Engineer: The target is a cytochrome c biogenesis protein from Paenibacillaceae. What does its site look like?

Analyst: It is a patch of loops and helices mixing aromatic, aliphatic and polar side chains. Every structure here is computed rather than measured, as is every verdict on whether an edit helps binding, hurts it or leaves it alone.

Engineer: The target sequence is: MKKNWLALLVLIGLVGYGVYDYVTGTTKESKKEQTSASNENQPIGIEKGQRAPNFTLNDLNGNPIQLADYRGKKVLINFWATWCPPCRAEMPHMQQFYEDYQKDTVILGVNLTATEDSPKDVKPFIEEFGLTFPIVMDEEGTLMTDYMVIAYPTTYVLDEQGVIREVFRGAINYEIMQKTVDAF

The starting design, a 64-residue helical minibinder, is: DEQERRVIRVLLEMLLEALQNGYYEQAKRIARVILRRLEGNKDLPREMRIIRRIVRRILRYLSQ

In silico complex, binder last:
Amino acid sequence: MKKNWLALLVLIGLVGYGVYDYVTGTTKESKKEQTSASNENQPIGIEKGQRAPNFTLNDLNGNPIQLADYRGKKVLINFWATWCPPCRAEMPHMQQFYEDYQKDTVILGVNLTATEDSPKDVKPFIEEFGLTFPIVMDEEGTLMTDYMVIAYPTTYVLDEQGVIREVFRGAINYEIMQKTVDAF
Amino acid sequence: DEQERRVIRVLLEMLLEALQNGYYEQAKRIARVILRRLEGNKDLPREMRIIRRIVRRILRYLSQ
């Protein structure tokens, strides 16, 4: 069986789903832009220059962690999964960067829990890589969809006001993180 | 419910990407995740029942 045939089936499903979503959710992107009536604030969104949408997710122990609590520090929001080979490749770099930069920068690791076989797989992964930065669990998949995380890993780099300065799709290394964080 | 449809859409896009890149073990994992979420809802819209059927066929083929 050809691989293209499998991709075609998925495309057919996505097209059918997209037509359904278009017909039933014809909310033109109307966010016509709320604009700036409030004016000097950056609009909320997931593109460079926008203020990243706030969220609250639980860590492994069930304690809530809120993105907005990190205002005043630069934030790398890193979306990852235990089964993801490029995620595993970047974790030593993420950990070393956090150790060197944690005074003024935080890494917020968002586990794509909706894609895991079990949430219980997360703790052994953390132990394997010696991760000490905060980890939160996107169990419902809500953050995955709000941030449009299709590539894995994906990292959003925020300044101290929560404004997105860079988005990386795919694994990154220490030097890329250092260069990015030092540039603003 | 609206949020669940959005999650399924993102998962289907992840499945497509895995298939296009030849990452068949990852594709199987994503397919299982999709089916697990669809099995928890007994009142699926027709479009979702079609998606469930397609993803079941993909997983069966990849698991041979």

Edits are always to the binder, and the template is the best design so far. What does I54V do?

Analyst: The variant ranks about level with the start. Valine trims a carbon from helix 3, but neither design settles reliably on the target, so there are no contacts to compare.

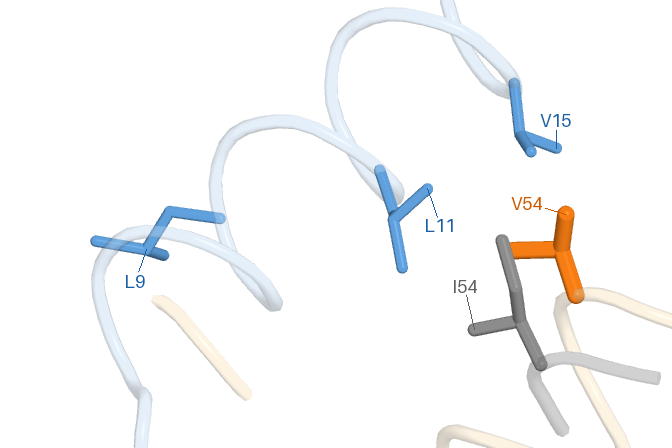
I54V near target L9, L11 and V15, with the old side chain gray, the new one orange and target residues blue. In every panel, a dashed line is a polar contact in that particular model; only those that persist from model to model count as bonds in the text.

Engineer: And I51V, on the same helix?

Analyst: Predicted binding is essentially unchanged, and the binder's placement stays uncertain.

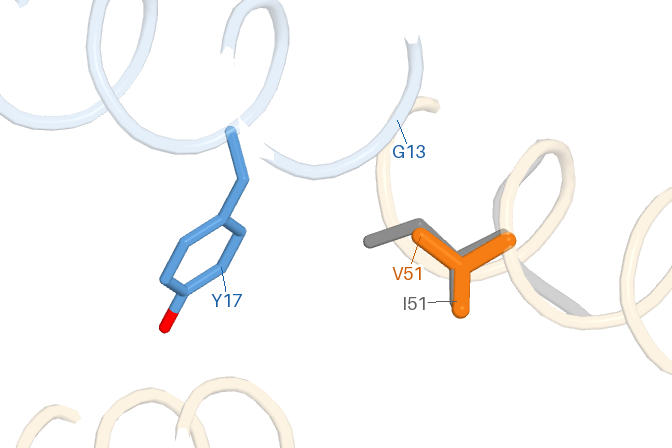
I51V with target G13 and Y17.

Engineer: What about E47Q?

Analyst: It comes out even in the prediction. Removing this negative charge from helix 3 yields no dependable pose either.

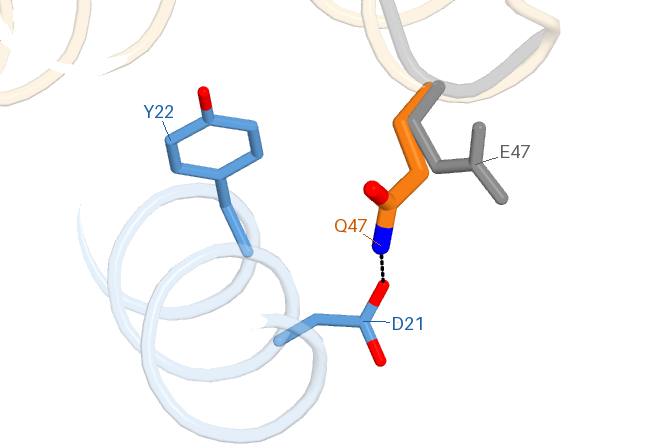
E47Q with target D21 and Y22, the old binder laid onto the new pose.

Engineer: How do Y24L, I51L and I54T fare together?

Analyst: They rank about the same as the start. Helix 2 loses an aromatic ring and helix 3 gains a hydroxyl, yet the docking remains unresolved.

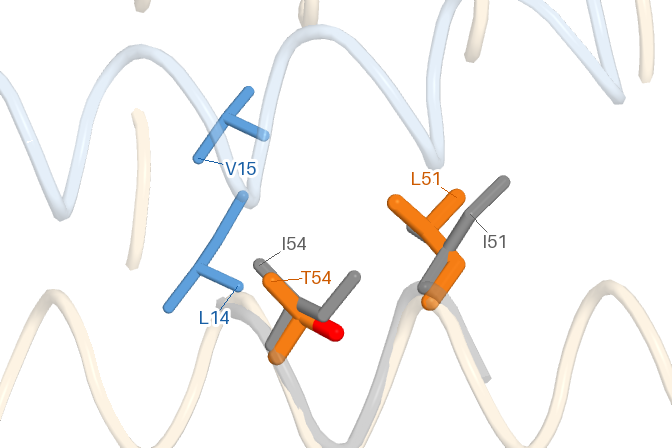
I54T and I51L with target L14 and V15, the old binder laid onto the new pose.

Engineer: What does R29L do?

Analyst: Predicted binding is weaker, so the start remains the template. Leucine puts a purely hydrophobic group in place of a charge on helix 2. With neither design placed reliably, contacts cannot explain the drop.

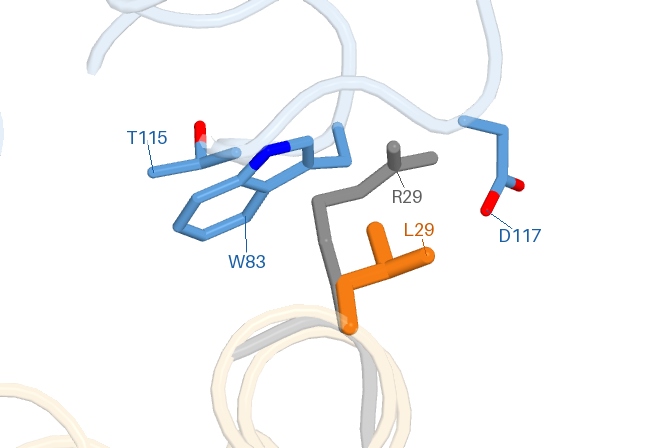
R29L with target W83, T115 and D117, the old binder laid onto the new pose.

Engineer: And R29H?

Analyst: It is predicted to bind far better and becomes the template. A defined pose appears, in which binder H29 lies against target W83 and hydrogen-bonds both to it and to the backbone of target T115. Histidine's compact ring can pack while donating and accepting hydrogen bonds, a combination that arginine and leucine lack and that probably suits this spot.

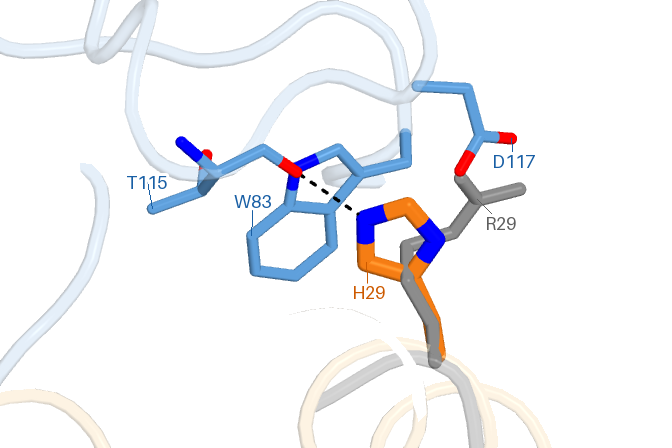
R29H with target W83, T115 and D117.

Engineer: What happens with V10L?

Analyst: Predicted affinity hardly moves, and the edit is not kept. On helix 1, valine rests on target M144 and T145, and the longer leucine also reaches M148, V149 and I150. Meanwhile binder M14 trades target T115 and M144 for W83, which may offset the extra packing.

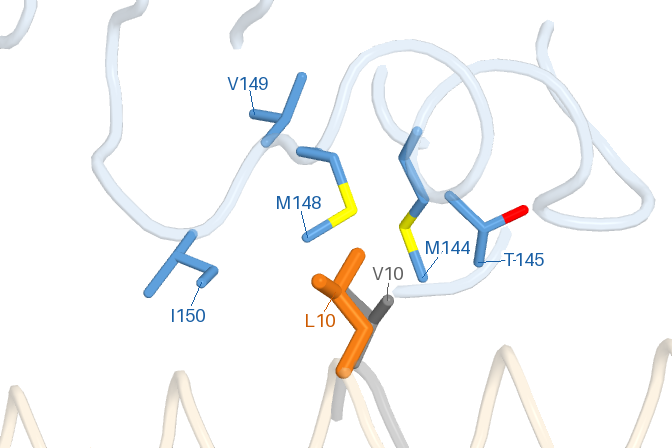
V10L with target M144, T145, M148, V149 and I150.

Engineer: What about V33Y?

Analyst: It ranks far lower. Binder V33, on helix 2, sits against target T115, and with tyrosine the well-defined pose disappears. The large ring likely has no room there.

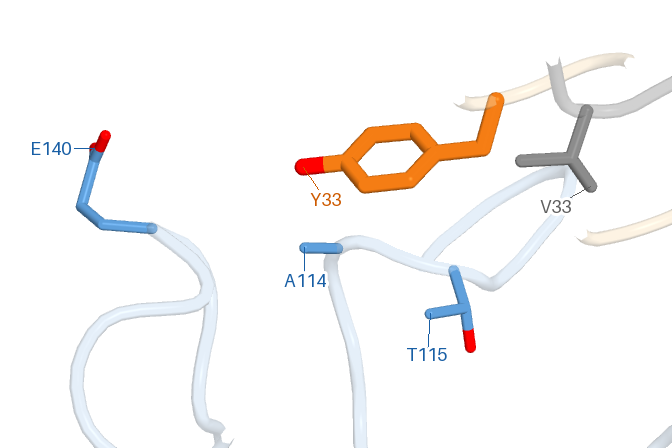
V33Y with target A114, T115 and E140.

Engineer: And Y61E?

Analyst: It is predicted to bind about as well, so the template stands. The helix 3 tyrosine only grazes target M1 and N4, while glutamate rests on target L6. Binder R5 gains a backbone hydrogen bond with target Y17, and binder L19 meets target A7, to no clear benefit.

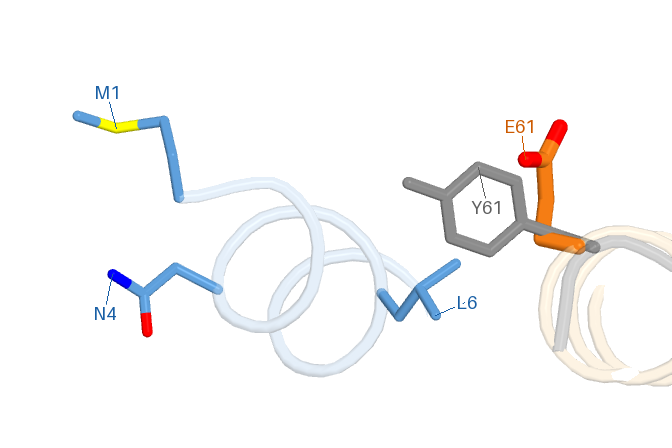
Y61E with target M1, N4 and L6.

Engineer: How does the combination of V10L, M14Q and R37K do?

Analyst: It comes out ahead in the prediction, and all three edits enter the template. Binder M14 packs against target T115, M144, I150 and Y152. Glutamine keeps the I150 and Y152 packing and adds hydrogen bonds to Y152 and the V149 backbone. Binder L10 adds target M148, while K37 skims target A114 as arginine does, but no longer E140.

Elsewhere, binder Q3 gains a hydrogen bond to target T142 and binder E17 meets I150, while binder Q26 lets go of target P85 and Y152. An amide pairing with a loop's polar groups is a plausible reason for the gain, but M14Q is not isolated, so no single edit gets the credit.

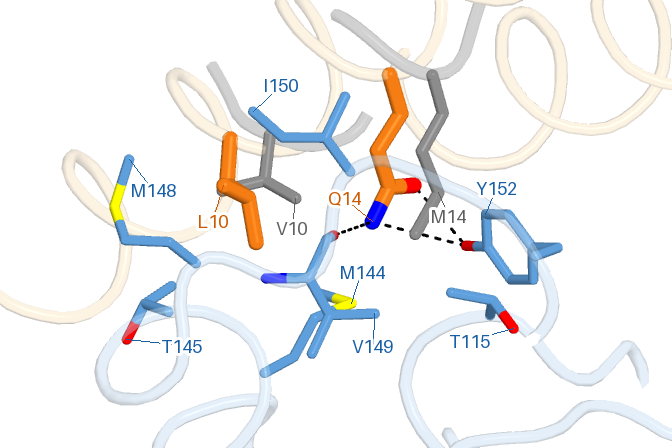
M14Q and V10L with target M144, T145, M148, V149, I150 and Y152.

Engineer: What does H29F do?

Analyst: Predicted affinity decreases sharply, and the binder has no reliable placement. Phenylalanine offers a ring but cannot make histidine's hydrogen bonds to target W83 and the T115 backbone. Given the leucine result too, hydrophobic packing alone seems insufficient here.

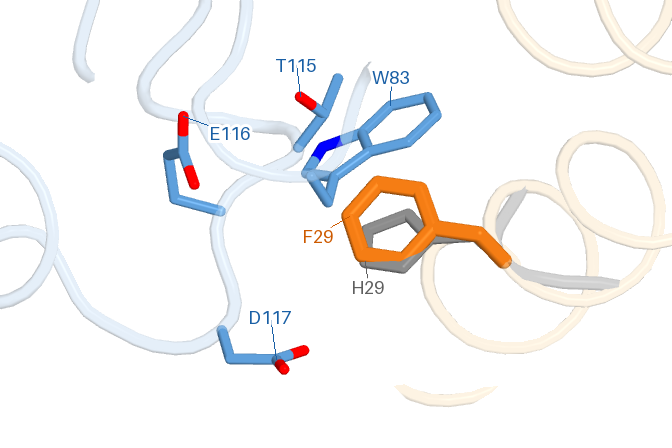
H29F with target W83, T115, E116 and D117, the variant laid onto the earlier design's pose.

Engineer: And E17D?

Analyst: The ranking is much the same, and the edit is left out. Both acids lean on target I150 from helix 1, so the shorter one apparently reaches well enough.

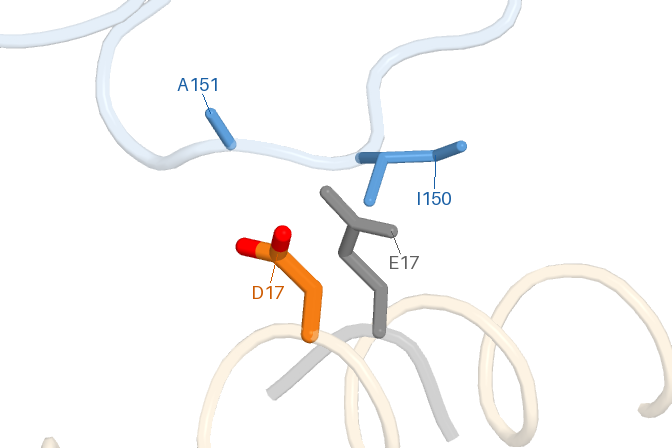
E17D with target I150 and A151.

Engineer: What about L10V, Q20E and Y61E?

Analyst: Predicted binding holds about steady, so the template stays. Binder V10 gives up target M148 but keeps M144 and T145. Binder Q20 has no lasting contact, and E20 just brushes target A7. Binder E61 moves from target N4 to L6, and binder R57 meets target W5. Leucine at position 10 again looks optional.

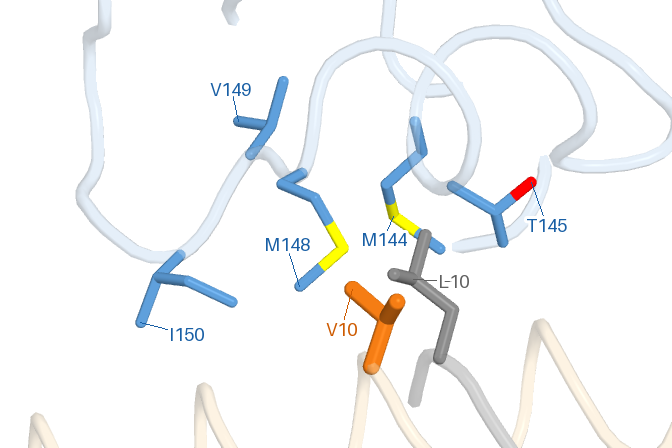
L10V with target M144, T145, M148, V149 and I150.

Engineer: How do L11V, L19R and Y24Q fare?

Analyst: The variant falls far behind in the prediction and docks differently. Binder L11 lightly touches target T115 and M144, whereas V11 packs against A114. Binder positions 19 and 24 make no consistent target contact before or after. Losing hydrophobic bulk might disturb the binder's own helix packing, but the edits cannot be separated.

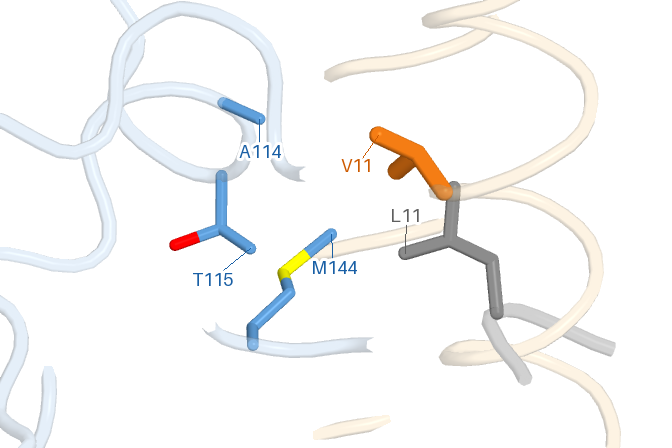
L11V with target A114, T115 and M144.

Engineer: What does Q3H do?

Analyst: It ranks alongside the template and is not adopted. Early in helix 1, glutamine hydrogen-bonds to target T142. Histidine bonds to the target's E140 backbone instead and packs against E140 and T142, apparently an even exchange.

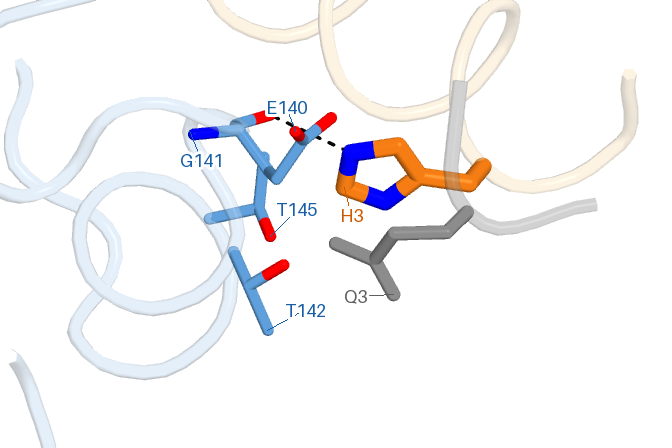
Q3H with target E140, G141, T142 and T145.

Engineer: And I30R?

Analyst: It is predicted to bind far worse. Binder I30, on helix 2, makes only glancing contact with target W83 and Y152. Arginine presses on Y152, the pose shifts, and binder V7 loses target T145. A long, charged side chain probably fits poorly beside these aromatic rings.

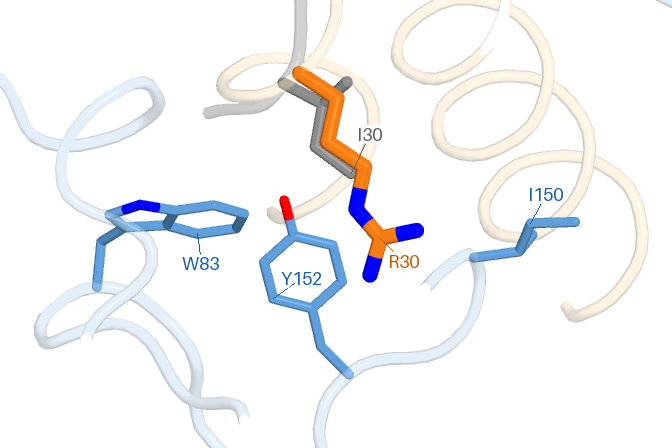
I30R with target W83, I150 and Y152.

Engineer: What about E17K, I51L and Y61L?

Analyst: Predicted binding is weaker, and the pose moves. Binder K17 still lies on target I150 despite the reversed charge, and binder position 51 still has no regular partner. Binder L61 leaves target N4 for target L11, which binder R57 also meets. These contacts do not reveal which edit is responsible.

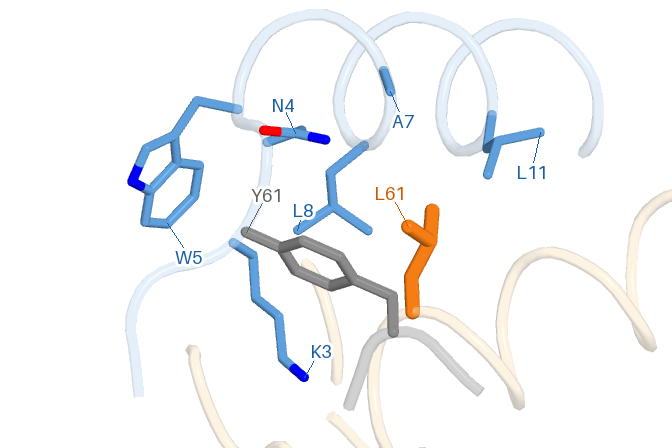
Y61L with target K3, N4, W5, A7, L8 and L11.

Engineer: And R6P, E17M and E47L?

Analyst: Predicted affinity stays about the same, and the template is retained. Binder R6 packs on and hydrogen-bonds to target T145 and forms a salt bridge with D146, while proline only grazes T145. Binder M17 keeps target I150. Binder L47 gives up glutamate's hydrogen bond and packing with target Y22 and just brushes Y17. Binder Q3, V7 and R36 also lose their links to target T142, T145 and D117, respectively. The contacts do not explain why so much loss costs so little.

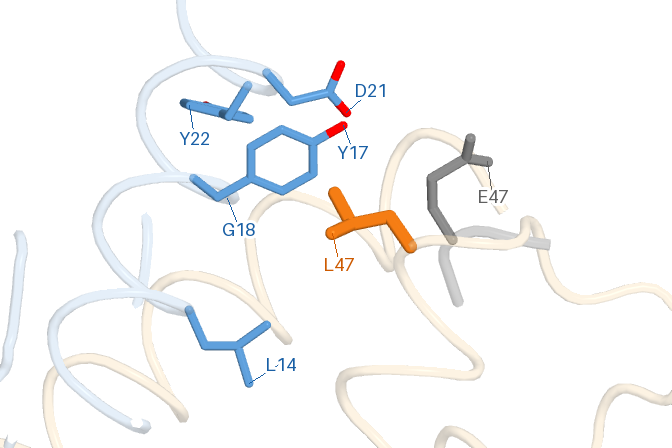
E47L with target L14, Y17, G18, D21 and Y22.

Engineer: Which design is best overall?

Analyst: The one carrying V10L, M14Q, R29H and R37K. It ranks far higher than the start and has a confidently predicted interface.

Its sequence is: DEQERRVIRLLLEQLLEALQNGYYEQAKHIARVILRKLEGNKDLPREMRIIRRIVRRILRYLSQ

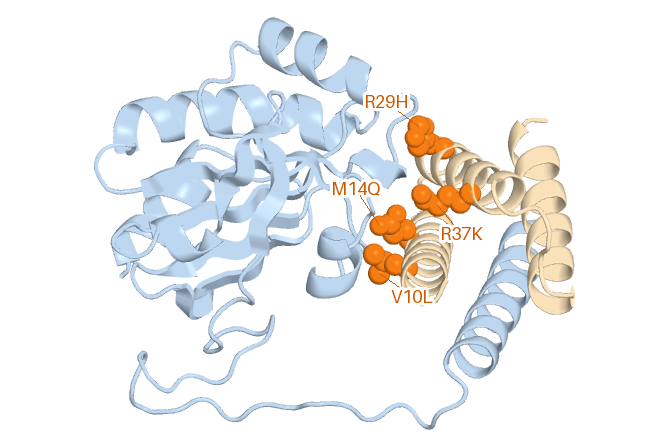
The whole final complex, target pale blue and binder pale orange, with side chains that differ from the start as orange spheres.

Engineer: What does this target want from a binder?

Analyst: The predictions most clearly favor histidine at binder position 29, packing and hydrogen-bonding between target W83 and the T115 backbone. Nearby, they favor small valine at 33, against target T115, and isoleucine over arginine at 30. On helix 1, valine or leucine at 10 covers target M144 and T145. Glutamine at 14 appears to suit the target's V149 backbone and Y152, though its contribution is not isolated.

Binder positions 3, 17 and 61 tolerate some variety, and the polar contacts of binder R6, R36 and E47 look dispensable in the one variant that loses them. The predictions argue against leucine or phenylalanine at 29, a bulky ring at 33, a long charged group at 30, and the combined replacement of binder L11, L19 and Y24.